# Mutating a nanobody against a T9SS sorting domain protein

The target is a T9SS type A sorting domain-containing protein from Chitinophagaceae.

Target sequence, possibly one domain of the protein: MINEVLVNPDPFTNAFTLEINCNQNLHAIVRLINAEDRIVKLFSWYLLKGANITSIEDISSTVGGKCRLDVINQDGTLLHTIDVTQSN

Starting nanobody, numbered sequentially along the chain: QVQLQESGGGLVQAGGSLRLSCVASGRTSRLDFMVWFRQAPGKERKFVAAIDDDYKVYAESVKGRFTISRDNAKNTVHLQMNSLKPEDTAVYYCHSDDYSTGEVYWGKGTQVTVSS

Co-folded model of the target and the binder:
Amino acid sequence: MINEVLVNPDPFTNAFTLEINCNQNLHAIVRLINAEDRIVKLFSWYLLKGANITSIEDISSTVGGKCRLDVINQDGTLLHTIDVTQSN
Amino acid sequence: QVQLQESGGGLVQAGGSLRLSCVASGRTSRLDFMVWFRQAPGKERKFVAAIDDDYKVYAESVKGRFTISRDNAKNTVHLQMNSLKPEDTAVYYCHSDDYSTGEVYWGKGTQVTVSS
Repeated sequence: MINEVLVNPDPFTNAFTLEINCNQNLHAIVRLINAEDRIVKLFSWYLLKGANITSIEDISSTVGGKCRLDVINQDGTLLHTIDVTQSN
Repeated sequence: QVQLQESGGGLVQAGGSLRLSCVASGRTSRLDFMVWFRQAPGKERKFVAAIDDDYKVYAESVKGRFTISRDNAKNTVHLQMNSLKPEDTAVYYCHSDDYSTGEVYWGKGTQVTVSS
């Protein structure tokens, strides 16, 4: 379902561009979890086959460090997870 | 080990309202992320709404009609369903995962039936 998830820049400070490449249309739930295991972004996205690009902005940071970005299918299945790094 | 129990389902006429509850019990060190899913007969399970401390997310089909909320004690999540339509007929499931450990929890579901 998901071929690739790209974050630019990585490390990021308070924003990044998110690209999700998928081989079919799907409804996704996207969550960004910070280094303290707290969700700091949570949204739904109807992904079209091919490249899907959006900006994630205003990402607050109290700690910086290793974050995790999860892509969840509308049926609750975890489709993809990547580590990304937040700079202070 | 966490157990999730849904309640509040039933039969209601189109245009009516229901309020679902999901109670978490057991060892609940971090149940911050809670999700409602639904599954109509013969269909795949679909996302309805999710809540975390500062965030609420809704499927497009329920925006403006459904509201997810959490009690002050944080062990109970509600789904207020207004302006119900026959297409909302499904078994509604409560779901959580502990993303620090990877453990996944599902309730047994509660039936919602909306008659025209």

All structures and effects here are computer predictions, and real binding may differ.

## Mutant 1: D53W and V57Y

In the binder's CDR2, Asp53 formed a salt bridge with target Arg38, while Val57 lay against target Leu42, Phe43 and Ser44. Making both aromatic was expected to hurt. No reliable binding pose emerged, perhaps because of the lost charge, the added bulk or both.

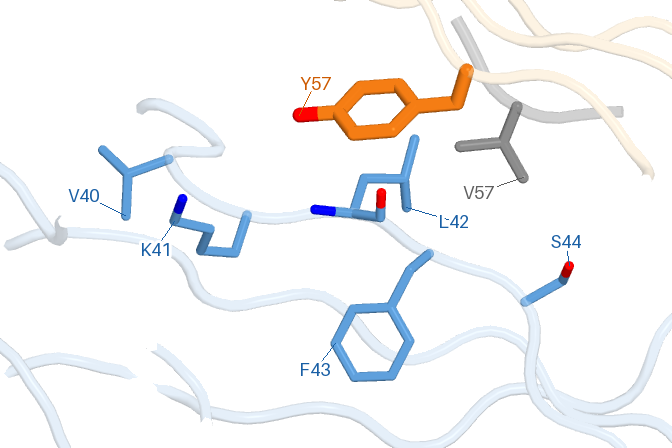
V57Y beside target Leu42, Phe43 and Ser44, with the old side chain gray, the new one orange and target residues blue. Each close-up shows one of several predicted models, with close polar atoms joined by dashes; a bond that most other predictions lack is treated as absent in the text.

## Mutant 2: F33I

Phe33, in the binder's CDR1, rested on target Ile39 and Leu42. With isoleucine there, the design came out behind in the prediction and could not be placed with confidence. A shorter side chain that branches near the backbone may fit this hydrophobic patch poorly.

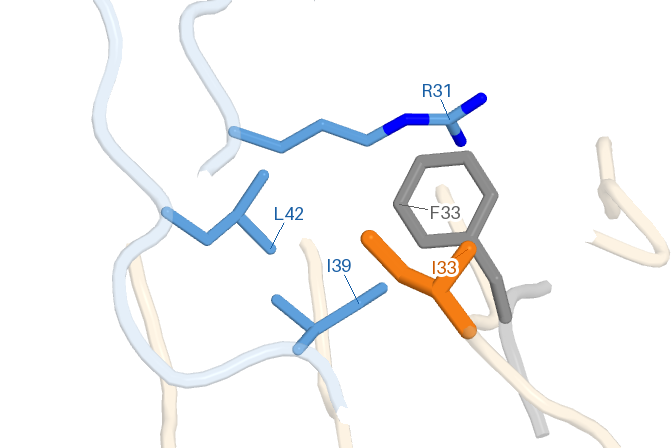
F33I with target Arg31, Ile39 and Leu42.

## Mutant 3: D97W

The binder's CDR3 paired Asp97 with target Arg31 in a salt bridge. The tryptophan mutant was expected to be a weaker binder. Its pose was uncertain, plausibly because a large neutral ring cannot replace a carboxylate opposite arginine.

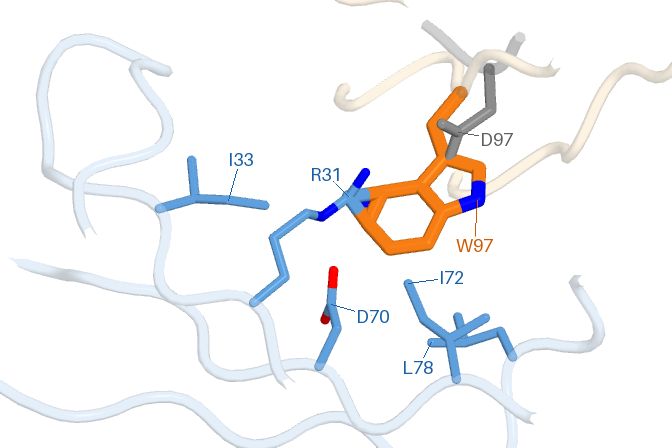
D97W near target Arg31, Ile33 and Ile72.

## Mutant 4: F33S and Y55E

Binder Phe33 covered target Ile39 and Leu42, and CDR2's Tyr55 stretched along target Ile39 through Leu42, hydrogen bonding to the Val40 backbone. This pair fell behind in the prediction, with no dependable pose. Both replacements are polar and probably suit that greasy surface badly.

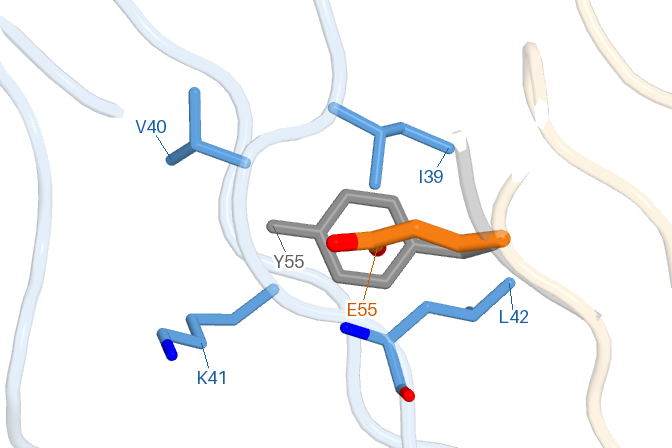
Y55E, overlaid on the earlier design's pose, with target Ile39 through Leu42.

## Mutant 5: Y55L

Here binder Tyr55, with its contacts from target Ile39 to Leu42 and its bond to Val40, changed alone. Leucine came out far ahead in the prediction, making this the current lead.

Leu55 nestled against target Ile39, Val40 and Leu42 without the hydrogen bond. A compact aliphatic side chain seems to match these aliphatic neighbors well enough to outweigh that loss.

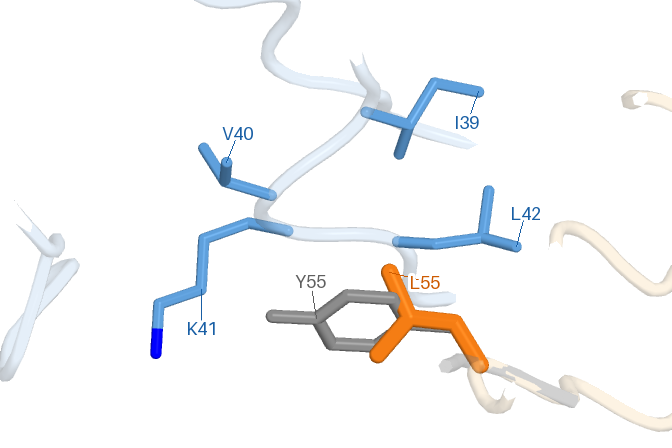
Y55L against target Ile39, Val40, Lys41 and Leu42.

## Mutant 6: R30L and Y99M

In the current lead, CDR1's Arg30 made a salt bridge with target Asp37. CDR3's Tyr99 touched target Arg31, Ile33, Asp37 and Ile39, bonded to the Asp37 backbone, and used its own backbone to bond with Arg68. Replacing both was expected to hurt badly.

Leu30 found no lasting partner, and Met99 kept the other contacts but let go of Asp37. Losing hold of that target loop from both positions may explain the drop.

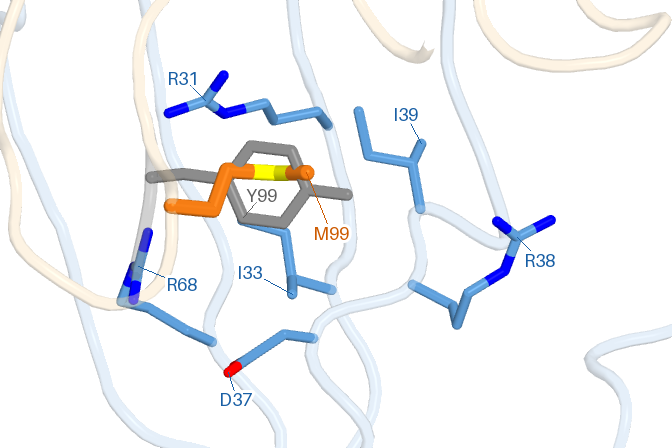
Y99M among target Arg31, Ile33, Asp37, Ile39 and Arg68.

## Mutant 7: D52Y and S100R

Binder Asp52, in CDR2, sat against target Ile39, and CDR3's Ser100 only grazed target Asp37. Together the mutations were expected to help, and this mutant became the current lead.

Tyr52 lay across target Arg38 and Ile39 and hydrogen bonded to the Ile39 backbone. Arg100 leaned on Asp37 and bonded to its backbone, while binder Asp53 regained its salt bridge to Arg38. A fuller grip on this loop is a plausible reason, though neither mutation can be credited alone.

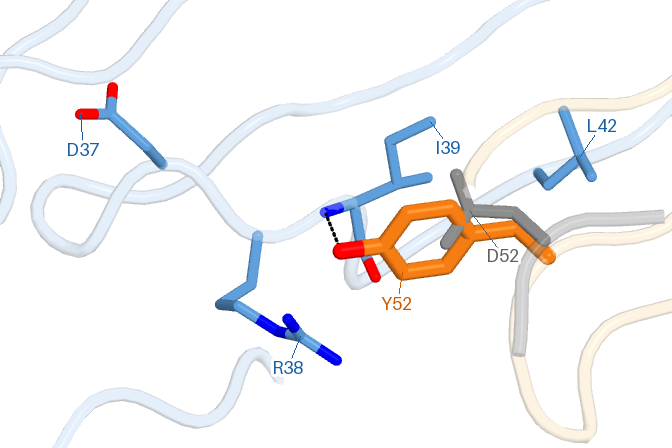
D52Y beside target Asp37, Arg38, Ile39 and Leu42.

## Mutant 8: Y52N and L55G

Binder Tyr52 held target Arg38 and Ile39, and Leu55 now spanned target Ile39 through Leu42. Shrinking both put the design far behind in the prediction.

Asn52 kept the Ile39 backbone bond and touched Leu42, and binder Asp54 picked up a salt bridge to Arg38. Gly55, however, scarcely reached Leu42. The polar contacts apparently could not make up for the missing hydrophobic surface.

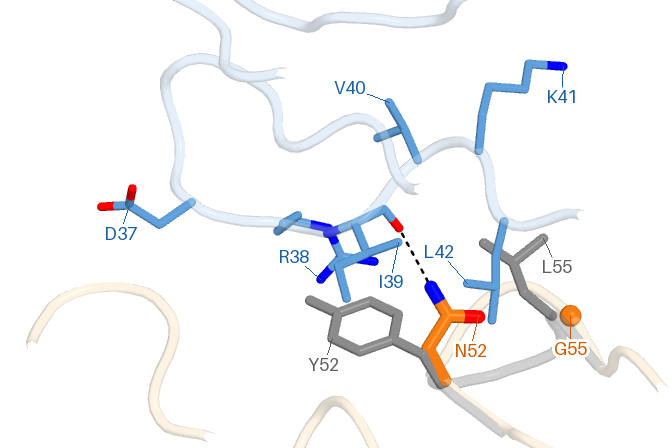
Y52N and L55G with target Arg38 through Leu42.

## Mutant 9: F33L and Y52F

Binder Phe33 contacted target Ile39 and Leu42, while Tyr52 combined packing on Arg38 and Ile39 with a hydrogen bond. The double mutant was expected to be a much weaker binder.

Leu33 no longer reached Leu42. Phe52 packed as before but, lacking a hydroxyl, lost the bond to Ile39. Either loss could have contributed.

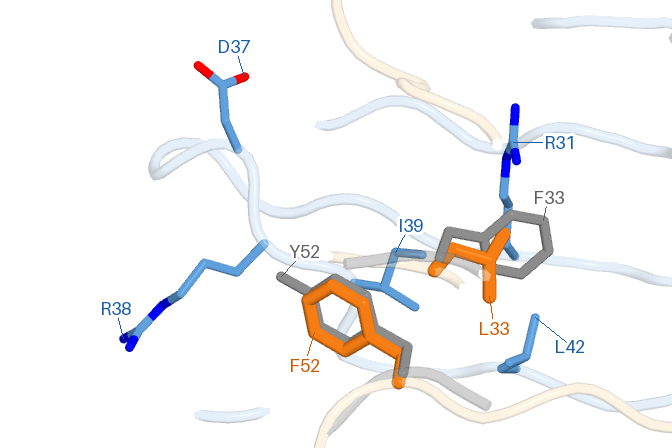
Y52F and F33L near target Arg38, Ile39 and Leu42.

## Mutant 10: D53Y and R100S

Binder Asp53 was paired with target Arg38, and Arg100 touched Asp37 and bonded to its backbone. Changing both left the prediction about level, so the current lead stayed.

Tyr53 and Ser100 only brushed those partners, while framework Phe37 of the binder gained contact with target Gln74. Neither charged side chain looks essential here, although opposing effects could have cancelled.

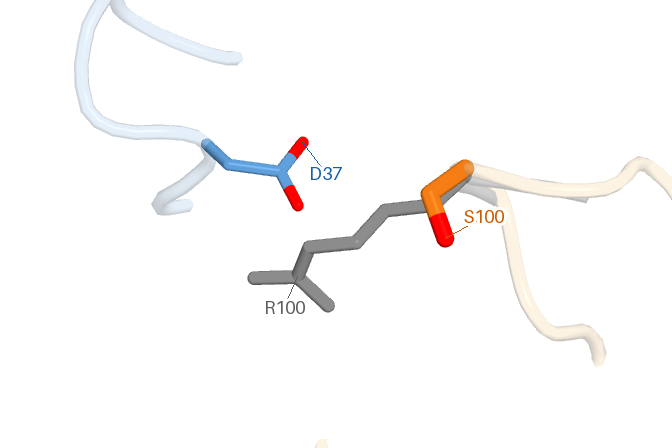
R100S next to target Asp37.

## Mutant 11: Y52W

Binder Tyr52, lying on target Arg38 and bonded to Ile39, was exchanged for a larger aromatic. Tryptophan came out far behind in the prediction.

It touched both residues but made no hydrogen bond. Binder Leu55 also lost target Lys41 and Tyr99 stopped packing against Asp37, though Phe37 gained Gln74. The larger ring may have nudged its neighbors out of place.

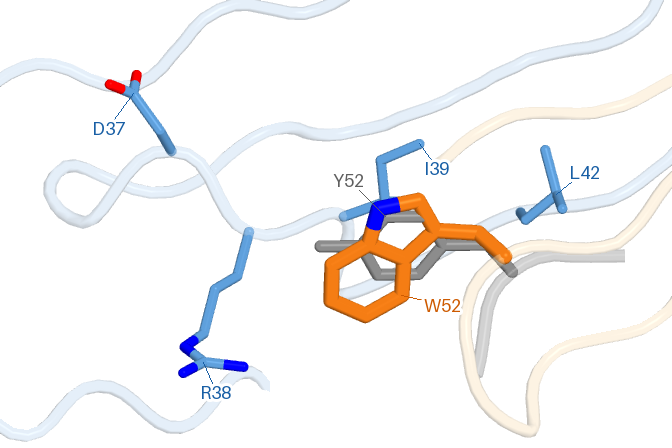
Y52W with target Asp37, Arg38, Ile39 and Leu42.

## Mutant 12: Y52Q and D97T

These mutations replaced binder Tyr52, on target Arg38 and Ile39, and Asp97, the partner of target Arg31. They were expected to hurt severely, and no convincing pose was found. Threonine cannot keep the salt bridge, which makes it a suspect, but glutamine may share the blame.

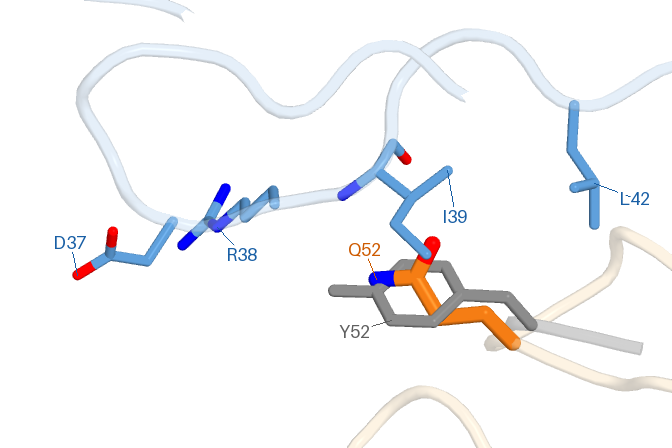
Y52Q near target Arg38 and Ile39.

## Mutant 13: S29I and F33M

In the binder's CDR1, Ser29 had no consistent target contact, whereas Phe33 sat on target Ile39 and Leu42. This combination was expected to be a stronger binder and took over as the current lead.

Binder Ile29 also stayed clear of the target, and Met33 kept both hydrophobic partners. Flexible, unbranched methionine may settle between them more comfortably, but the contacts do not explain the gain or show which mutation produced it.

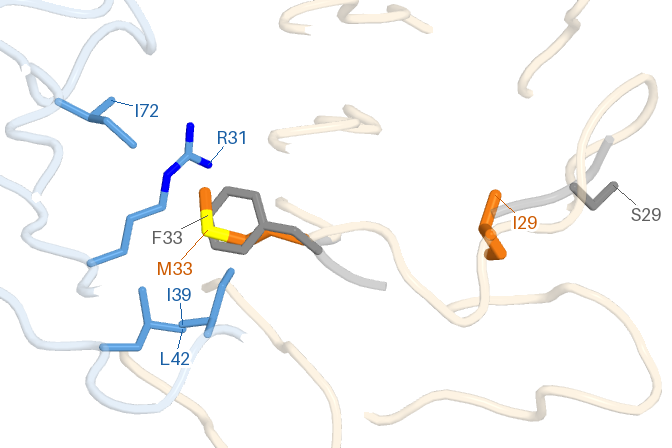
F33M and S29I, with target Arg31, Ile39, Leu42 and Ile72.

## Mutant 14: M33W and R100Y

Binder Met33 touched target Ile39 and Leu42, and Arg100 rested against Asp37. With aromatics at both sites, the design dropped far behind in the prediction and had no trustworthy pose. Tryptophan may be too large for position 33, though its effect was not isolated.

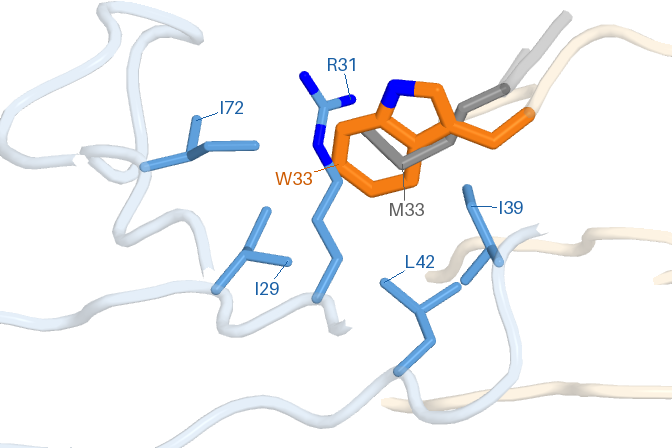
M33W among target Ile29, Arg31, Ile39, Leu42 and Ile72.

## Mutant 15: Y52D

Binder Tyr52, still on target Arg38 and bonded to Ile39, reverted to the starting aspartate. This was expected to make little difference, and the current lead was kept.

Asp52 touched only Ile39. Binder Tyr99 left target Asp37 and bonded to the Ile39 backbone instead, and both it and Met33 gained contact with target Arg31. That rearrangement may have compensated, so tyrosine at 52 appears optional in this setting.

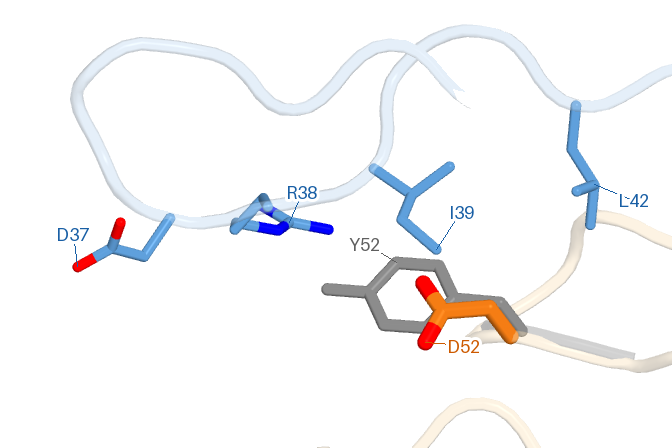
Y52D beside target Asp37, Arg38 and Ile39.

## Mutant 16: Y52L and Y58F

In the binder's CDR2, Tyr52 engaged target Arg38 and Ile39, while Tyr58 just skimmed Ser44. The mutant was expected to be a far weaker binder.

Leu52 kept only its packing on Ile39, and Phe58 remained marginal. Binder Tyr99 lost packing against target Asp37 as Phe37 gained Gln74. Aspartate had managed with equally sparse contacts at 52, so these changes do not readily explain the fall.

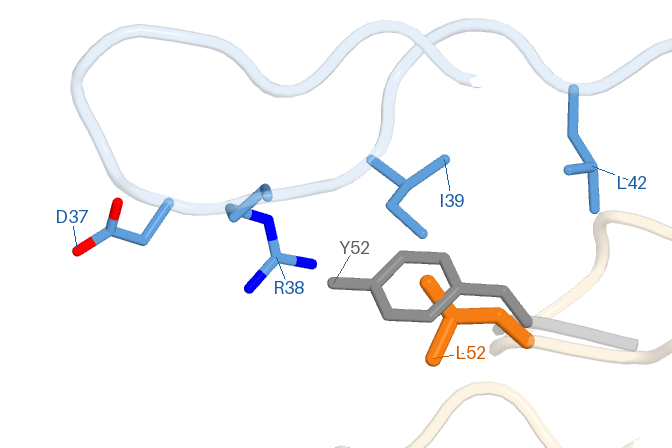
Y52L with target Arg38, Ile39 and Leu42.

## Mutant 17: L55E and Y99N

Binder Leu55 lay along target Ile39 through Leu42. Tyr99 touched target Ile33, Asp37 and Ile39, with hydrogen bonds to Asp37 and Arg68. The polar replacements came out behind in the prediction.

Glu55 made no stable contact, whereas Asn99 kept both bonds and both isoleucines. Binder Met33 added target Arg31, and Phe37 added Gln74. The vacated patch beside position 55 is the likelier cause.

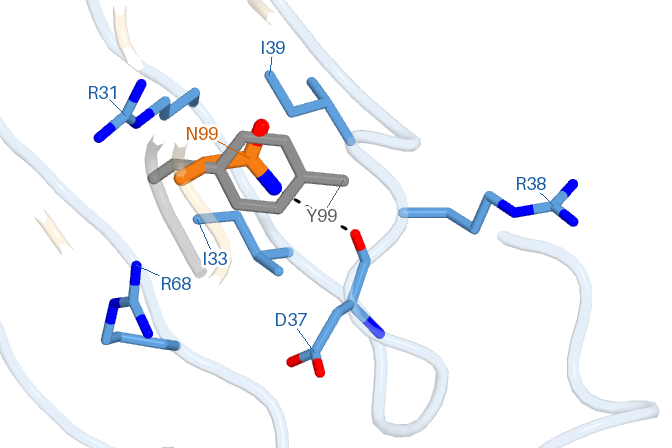
Y99N near target Ile33, Asp37, Ile39 and Arg68.

## Mutant 18: L31F

Leu31, in the binder's CDR1, had no regular contact with the target. Phenylalanine was expected neither to help nor to hurt appreciably, and it was not carried forward. It found no partner either, which probably explains the tolerance.

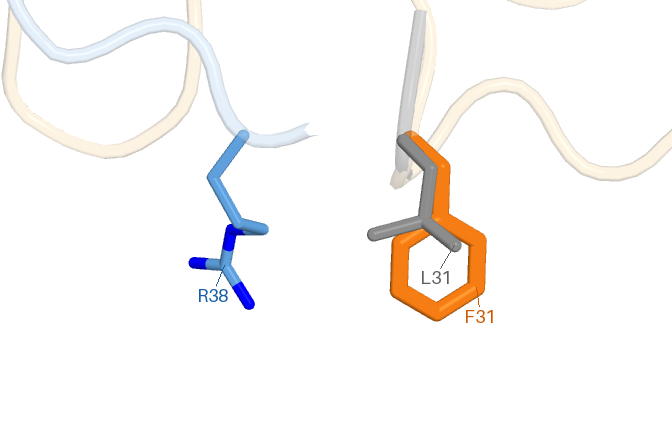
L31F, shown with target Arg38.

## Mutant 19: D97V and Y99W

Binder Asp97 paired with target Arg31, and Tyr99 sat on Ile33 and Ile39 while bonding to Asp37 and Arg68. Changing both was expected to hurt greatly and left the pose unresolved. As in every mutant lacking Asp97, the salt bridge was ruled out, though tryptophan's bulk may also have mattered.

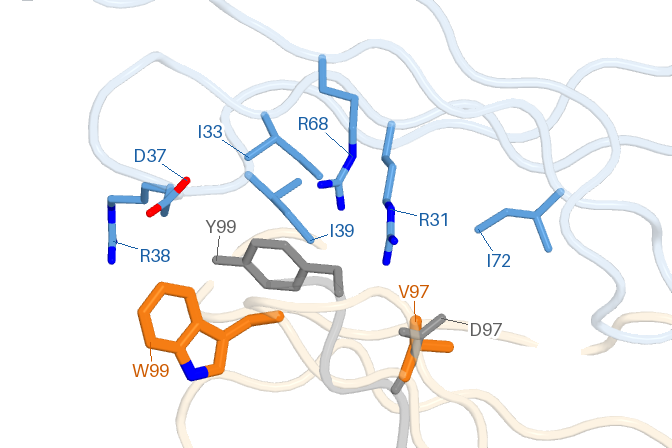
Y99W and D97V among target Arg31, Ile33, Asp37, Ile39 and Arg68.

## The final design and what the target wants

Mutant 13 was the best overall, carrying S29I, F33M, D52Y, Y55L and S100R. It came out far ahead of the start in the prediction, with a confidently modelled interface.

Final sequence: QVQLQESGGGLVQAGGSLRLSCVASGRTIRLDMMVWFRQAPGKERKFVAAIYDDLKVYAESVKGRFTISRDNAKNTVHLQMNSLKPEDTAVYYCHSDDYRTGEVYWGKGTQVTVSS

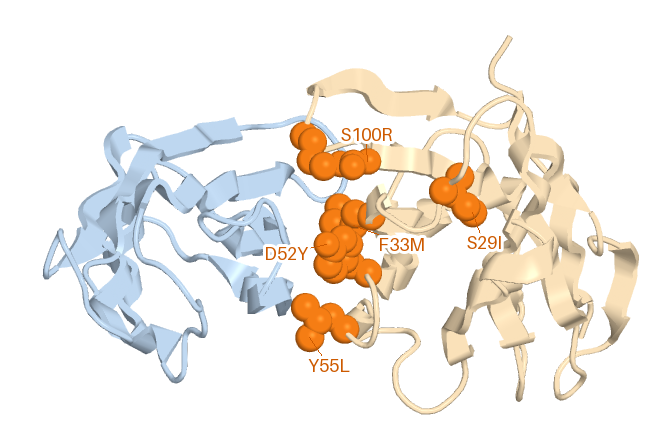
The final complex, with the target pale blue, the binder pale orange and side chains that differ from the start as orange spheres.

The predictions favor well-fitted hydrophobic cover over target Ile39 and Leu42. Leucine at binder position 55 gave the clearest single gain, and methionine or phenylalanine suited position 33. Around that core, they favor an acid at 97 facing target Arg31, and Tyr99 lying on target Ile33 and Ile39 while hydrogen bonding to Asp37 and Arg68. Position 52 accepted tyrosine or aspartate, while 31, 53 and 100 looked more forgiving.

Binder Val57 extended the interface along target Leu42 to Ser44. Framework Phe37, Arg45, Lys46 and Phe47 held the target's Gln74 to Gly76 loop, partly through backbone hydrogen bonds, but were never mutated, so their importance is untested.

The predictions argue against isoleucine at 33, tryptophan at 52 and giving up Asp97. With less certainty, since these came only in pairs, they also disfavor glycine or glutamate at 55 and serine, leucine or tryptophan at 33.